# Designing an antibody Fv against a Chloroflexota response regulator transcription factor

Target: MPATILIVEDHDVVRKSLREWLGAVFPSFDLVEAATGEEAVTLARERPLRAVVMDIGLPQMSGIEATRRIKQAAPATEVVILTIHEGAAYRADATAAGASAYVPKRKMRALLVPTLTALLRTQEESCAAA

Starting Fv, with heavy chain (HC) and light chain (LC) each numbered sequentially: VH: EVQLVESGGGLIQPGGSLRLSCVVSGFTVKDDDMSWIRQAPGKGLEWVSVIYFFGEALYADSVKGRFTISRDSSQNTLYLQMNSLRAEDTAVYYCARDQDGLDAWGQGTLVTVSS VL: DIQMTQSPSPLSASVGDRVTITCQASQDDGLDVNWYQQKPGKAPKLLIHDNDNLEAGVPSRFSGSGSGTDFTFTISSLQPEDIATYYCQQDYSEPWTFGGGTKVEIK

A model of the two together, with the target as the first chain:
Amino acid sequence: MPATILIVEDHDVVRKSLREWLGAVFPSFDLVEAATGEEAVTLARERPLRAVVMDIGLPQMSGIEATRRIKQAAPATEVVILTIHEGAAYRADATAAGASAYVPKRKMRALLVPTLTALLRTQEESCAAA
Amino acid sequence: EVQLVESGGGLIQPGGSLRLSCVVSGFTVKDDDMSWIRQAPGKGLEWVSVIYFFGEALYADSVKGRFTISRDSSQNTLYLQMNSLRAEDTAVYYCARDQDGLDAWGQGTLVTVSS
Amino acid sequence: DIQMTQSPSPLSASVGDRVTITCQASQDDGLDVNWYQQKPGKAPKLLIHDNDNLEAGVPSRFSGSGSGTDFTFTISSLQPEDIATYYCQQDYSEPWTFGGGTKVEIK
Repeated sequence: MPATILIVEDHDVVRKSLREWLGAVFPSFDLVEAATGEEAVTLARERPLRAVVMDIGLPQMSGIEATRRIKQAAPATEVVILTIHEGAAYRADATAAGASAYVPKRKMRALLVPTLTALLRTQEESCAAA
Repeated sequence: EVQLVESGGGLIQPGGSLRLSCVVSGFTVKDDDMSWIRQAPGKGLEWVSVIYFFGEALYADSVKGRFTISRDSSQNTLYLQMNSLRAEDTAVYYCARDQDGLDAWGQGTLVTVSS
Repeated sequence: DIQMTQSPSPLSASVGDRVTITCQASQDDGLDVNWYQQKPGKAPKLLIHDNDNLEAGVPSRFSGSGSGTDFTFTISSLQPEDIATYYCQQDYSEPWTFGGGTKVEIK
């Protein structure tokens, strides 16, 4: 069964573009989508997720709150925050919620794929060593 | 060779509209983040808007609701639709590609908003 | 918003001088700084991205450094063709902001 990456973004065009891009980079992973934090939390409870790419600016439940709930339900799931805004308070809140990394959307082209690659490799190496 | 060529500037009265064009070559407009930067005469640089390669757009507060950034991949062109123009919008407008900084710029097009 | 304060402005130096321009951010959000050169009547040109990474084709006399809120751009030996206005820019926290510019002149 391929491991699953969940993409959480409320803007349909952006979410589809992310899925197409990450699908080309990570063809061995099953990519699924959510448009809300609530849907993302539900998916994390229903099935194992290897990683989540989480926008903060979601309708109603923020991506930070969704991250907190996902990490409570599935501590092994890696959560990468992806956001258009940057501030020390947002970074601190994301870290406290259990985010594995914080990627500004402006730096997404340069940072997202290497960040995910490092997180996914670390988990594989831990499993293989056993 | 990367080239960016702006056009569509001119003299317009306050409240008017203009559409700026930026024709690019040497890369595909949808594959990179693209920005508009402006420079009022004798002044410094000010970021106006960006459209990310994944399609999301952002605007400076001073232009939000009045300006719209867009692109047309079939013509390899970036646009800036400017509505409800004000005197403080008078500037040379540059389009620029963002690959770890604004690494390619056009030569600019002058927009003058004056009665 | 992060304000970028450049100094000095303007700056006069002789050919061969070491020239140093500083850029101070109003707050530290983990930002990086880019440096641009603008010659009269021309579009800006990126020289340095992410504090200290020199763009391809940029002469090695240009360098950058810094972290936190304090960033430095250096021309190790000023040449006549280096007469320009230099801008720093943060592009990490929206809105993206430029410094006010430093016009470098030859004495």

Nothing here is measured in a lab: every structure is computed, and every effect is judged from the predicted interface.

## Step 1

What follows from HC swaps D to L at position 32, Y to E at 52 and F to A at 53, plus LC E to D at 94?

Prediction: The modelled interface deteriorates sharply, with no reliable pose. In the parent, the best design so far, HC Y52 in CDR-H2 rests on target R106, and HC F53 on target W21, M108 and R109. Losing both rings probably matters most, since the other two residues only graze the target.

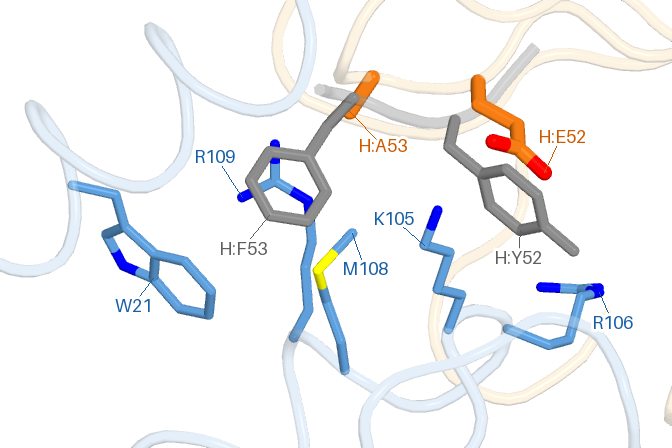
HC F53A and Y52E near target W21, R106 and M108, with old side chains gray, new ones orange and target residues blue. Each close-up shows one of several predicted models, with close polar atoms joined by dashes; the text goes by what most predictions agree on, which may be fewer bonds.

## Step 2

How do HC swaps D to V at position 31, D to N at 32, F to A at 54 and L to I at 58 fare?

Prediction: Binding is expected to be much weaker, and the model cannot place the Fv. The parent's HC D31 makes a backbone hydrogen bond to target R109, HC F54 covers target V14, K105 and M108, and HC L58 meets target I84. Alanine may leave a gap, but no swap is isolated.

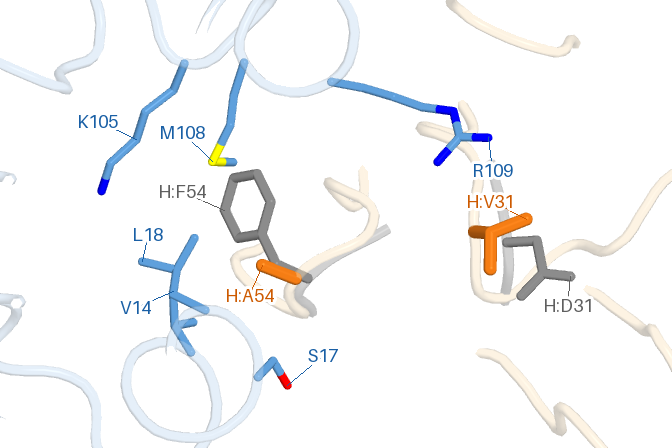
HC F54A and D31V near target V14, K105, M108 and R109.

## Step 3

What about HC E to R at position 56 with LC Y to D at 92?

Prediction: The pair is predicted to destabilize the complex severely, leaving the pose uncertain. Arginine could relieve HC E56's repulsion from target E9, but forfeits its salt bridge to target K105. In CDR-L3, aspartate replaces a ring lying against the acidic target E86. Either could bring like charges together.

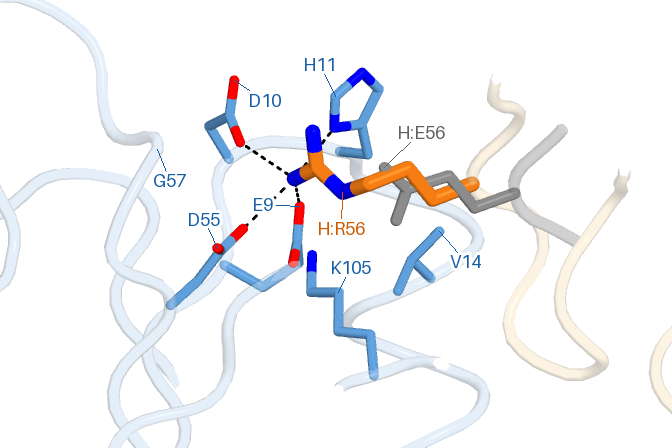
HC E56R near target E9, V14 and K105.

## Step 4

What happens with HC F to D at position 53 and LC D to W at 29?

Prediction: The modelled interface deteriorates, and no dependable pose emerges. A carboxylate seems ill suited to HC F53's place against target W21 and M108. The bulk added in CDR-L1, where LC D29 brushes target G87 and A88, may also contribute.

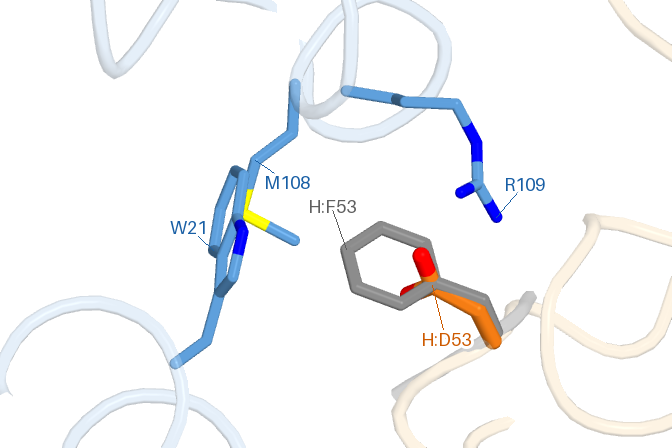
HC F53D near target W21, M108 and R109.

## Step 5

How does the Fv respond to HC D to L at position 31, F to D at 54 and D to G at 103, plus LC Y to D at 92?

Prediction: Predicted binding is weaker, with the placement unresolved. The swaps alter residues facing target R109, K105 and E86, while HC D103 has no steady target contact. The cost cannot be pinned on any one.

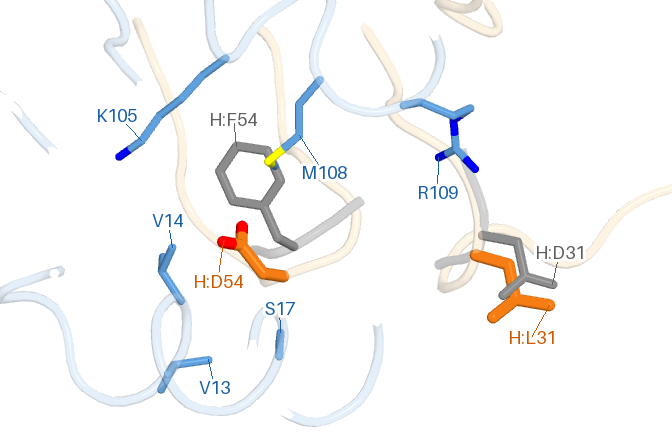
HC F54D and D31L near target V14, K105 and R109.

## Step 6

What comes of HC D to N at position 33 and F to D at 54?

Prediction: The pair is predicted to stabilize the complex, and this design becomes the parent. In CDR-H1, HC D33 only grazed target R106, whereas N33 hydrogen-bonds to its backbone. HC D54 stays against target V14 and trades the ring's packing on target K105 and M108 for a salt bridge to K105. HC Y52 gains a hydrogen bond to target I84's backbone, though HC F53 slips off target W21 and R109.

Better polar pairing plausibly explains the gain. The swap at 54 also appears in step 5, so its effect seems to depend on its companions.

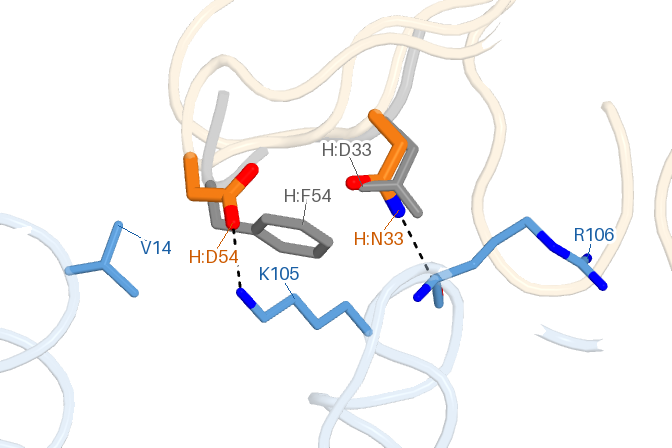
HC F54D and D33N near target V14, K105 and R106.

## Step 7

What is the effect of HC Y to E at position 52 with LC E to D at 94?

Prediction: These swaps are predicted to diminish binding greatly, and the model finds no convincing pose. Glutamate probably cannot replace HC Y52's broad contact with target I84, K105 and R106. A shorter side chain at LC 94 may also miss its hydrogen bond to target E86's backbone.

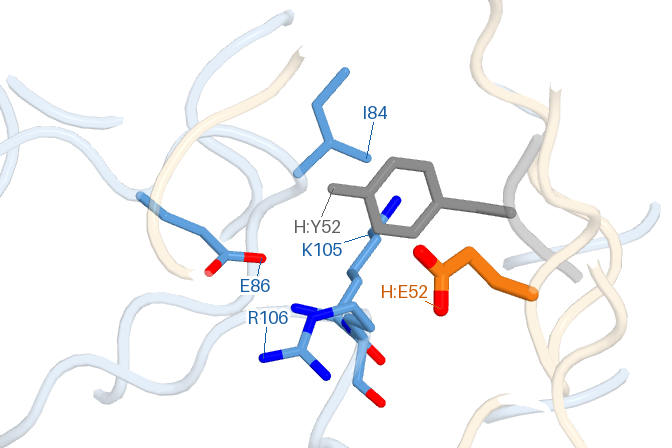
HC Y52E near target I84, K105 and R106.

## Step 8

What about HC L to R at position 102, with LC D to Y at 91, Y to E at 92 and S to G at 93?

Prediction: The modelled interface improves greatly, and all four swaps pass into the new parent. The pose shifts. LC Y91 gives up aspartate's salt bridges to target R106 and K107, but lies against target E86 and R106 and hydrogen-bonds to the latter. LC E92 leaves the tyrosine's place at target R91 to hydrogen-bond with target H85 and the backbone of E86 and G87. HC F53 regains target W21 and R109.

LC G93 hardly meets the target, and HC R102 makes no steady contact. The new grip on the target's H85 to G87 loop is a likely cause, though the swaps share the credit.

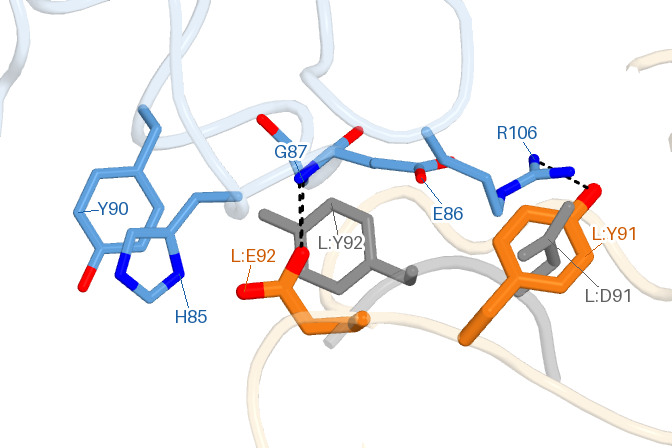
LC Y92E and D91Y near target H85, E86, G87 and R106.

## Step 9

How do HC swaps Y to W at position 52 and L to W at 58 fare?

Prediction: Predicted binding is far weaker. HC W52 keeps target I84 and K105 but loses R106, and HC W58 only skims target I84, where leucine sat snugly. LC D50 loses its salt bridge to target R106, and LC E92 lets go of target H85. The larger rings may unseat the Fv.

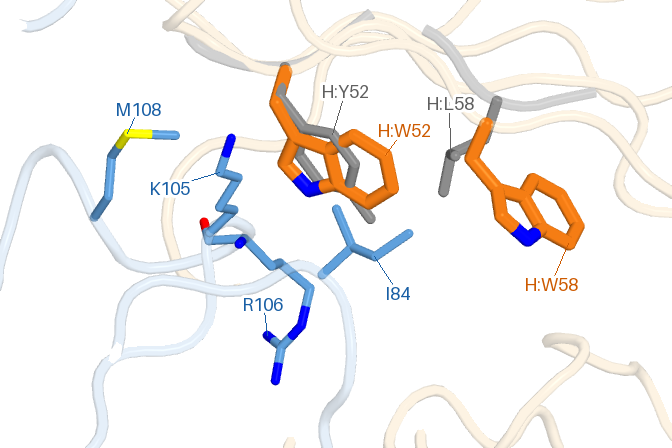
HC Y52W and L58W near target I84, K105 and R106.

## Step 10

What follows from HC F to Y at position 53 and LC D to N at 29?

Prediction: The modelled interface deteriorates badly, leaving no trustworthy pose. Tyrosine's hydroxyl may fit poorly against target W21 and M108. LC D29 bonds to target A88 backbone to backbone, which asparagine could also do, so the contacts do not readily explain so large a drop.

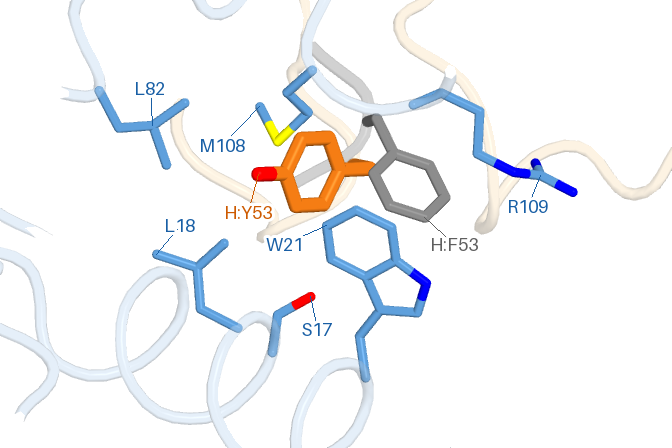
HC F53Y near target L18, W21 and M108.

## Step 11

What happens with HC D to P at position 32 and LC E to V at 92?

Prediction: A strong destabilization of the complex is predicted, with no settled placement. Valine cannot make LC E92's side-chain hydrogen bonds to the target's H85 to G87 loop. HC D32 only brushes target R109, but proline could distort CDR-H1.

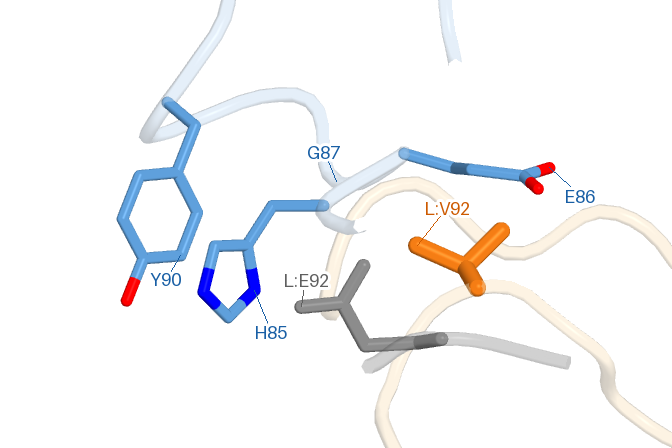
LC E92V near target H85, E86 and G87.

## Step 12

What comes of HC D to E at position 54 and D to W at 98?

Prediction: Binding is expected to be much weaker. HC E54 keeps the salt bridge to target K105 and contact with target V14, L18 and M108. In CDR-H3, HC W98 meets target R106 as aspartate did. However, packing is lost between LC W96 and target R106, LC E92 and target H85, and HC D31 and target R109. The added bulk may displace these contacts.

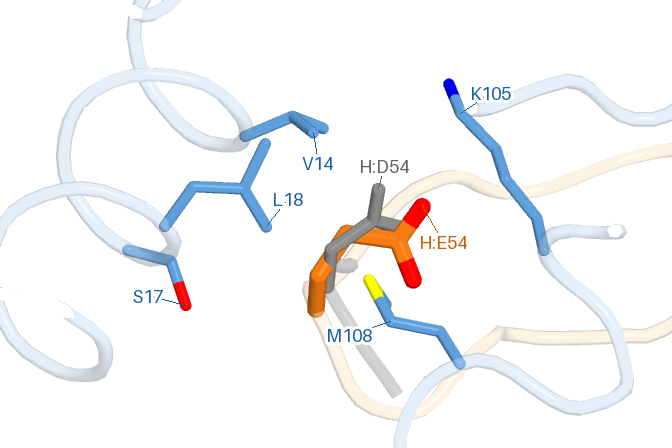
HC D54E near target V14, L18, K105 and M108.

## Step 13

What about HC D to G at position 31 with LC Y to W at 91?

Prediction: The pair is predicted to diminish binding sharply. HC G31 keeps the backbone hydrogen bond to target R109 but loses the packing and salt bridge that aspartate makes in this parent. LC W91 still rests on target R106, without tyrosine's hydrogen bond or its contact with target E86. LC E92 also releases target H85. Both original side chains seem to offer polar contacts their replacements miss.

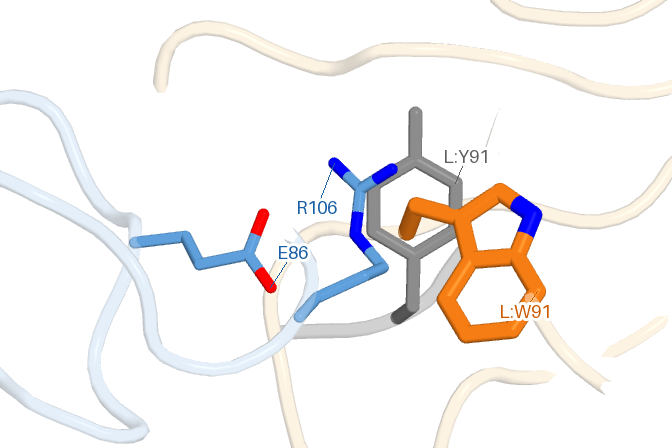
LC Y91W near target E86 and R106.

## Step 14

How does the Fv respond to HC D to L at position 31 and F to M at 53?

Prediction: The modelled interface deteriorates markedly. HC M53 retains the ring's partners, target W21, M108 and R109, but HC L31 scarcely reaches R109. HC D32 takes over that salt bridge, while LC E92 loses target H85. The substitute bridge apparently cannot make up the loss.

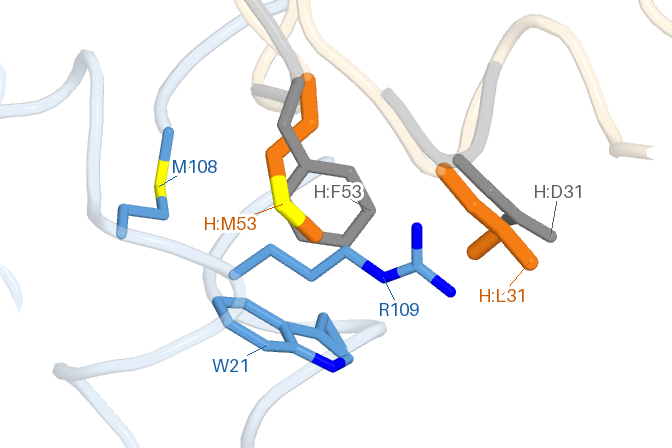
HC F53M and D31L near target W21, M108 and R109.

## Step 15

What is the effect of HC D to N at position 31 and L to S at 58?

Prediction: Predicted binding is far weaker. The neutral HC N31 loses the salt bridge and backbone hydrogen bond to target R109, and the small HC S58 only grazes target I84. LC D50's salt bridges to target R106 and K107 also vanish, suggesting that the disturbance spreads across the interface.

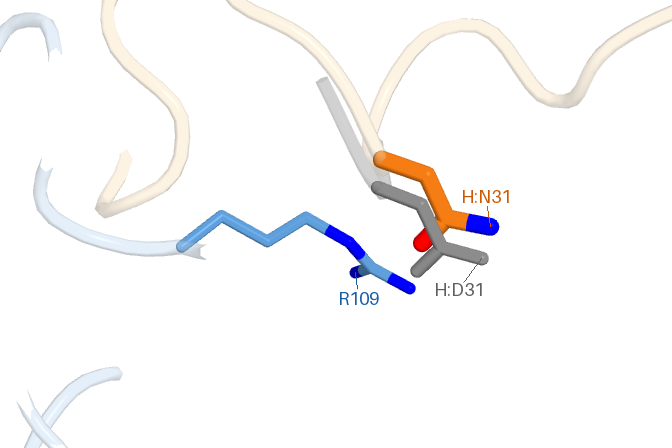
HC D31N near target R109.

## What this target wants

The best design comes from step 8, retains the step 6 swaps, and has a confidently modelled interface far better than the starting one.

Final sequence: VH: EVQLVESGGGLIQPGGSLRLSCVVSGFTVKDDNMSWIRQAPGKGLEWVSVIYFDGEALYADSVKGRFTISRDSSQNTLYLQMNSLRAEDTAVYYCARDQDGRDAWGQGTLVTVSS VL: DIQMTQSPSPLSASVGDRVTITCQASQDDGLDVNWYQQKPGKAPKLLIHDNDNLEAGVPSRFSGSGSGTDFTFTISSLQPEDIATYYCQQYEGEPWTFGGGTKVEIK

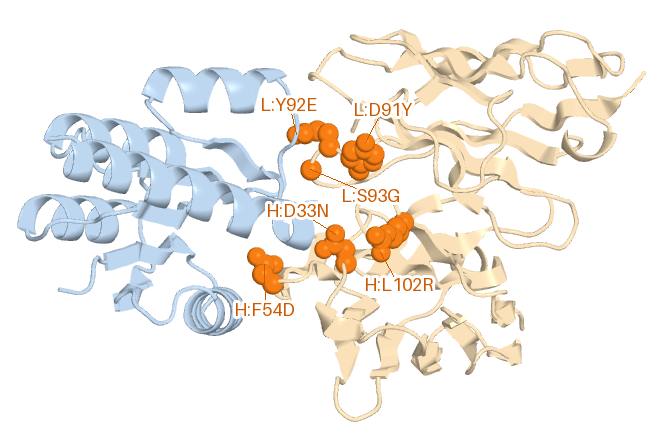
The final complex, with the target pale blue, the binder pale orange and side chains that differ from the start as orange spheres.

The predictions favor acids facing the target's basic loop and adjoining helix: HC D54 and E56 at target K105, LC D50 at target R106 and K107, and HC D31 at target R109. They also favor surrounding target R106 with HC Y52, LC Y91 and LC W96, while HC N33 bonds to its backbone.

On the nonpolar surfaces, the favored pairings are HC F53 against target W21 and M108, and HC L58 against target I84. At the target's H85 to G87 loop, the preference is for a hydrogen-bond acceptor with the reach of LC E92.

Because swaps always come in groups, the warnings are inferences. The predictions argue against removing the charge at HC 31, reversing it at HC 56, replacing HC Y52 or F53 even with similar residues, and crowding tryptophan into HC 52, 58 or 98 or LC 91.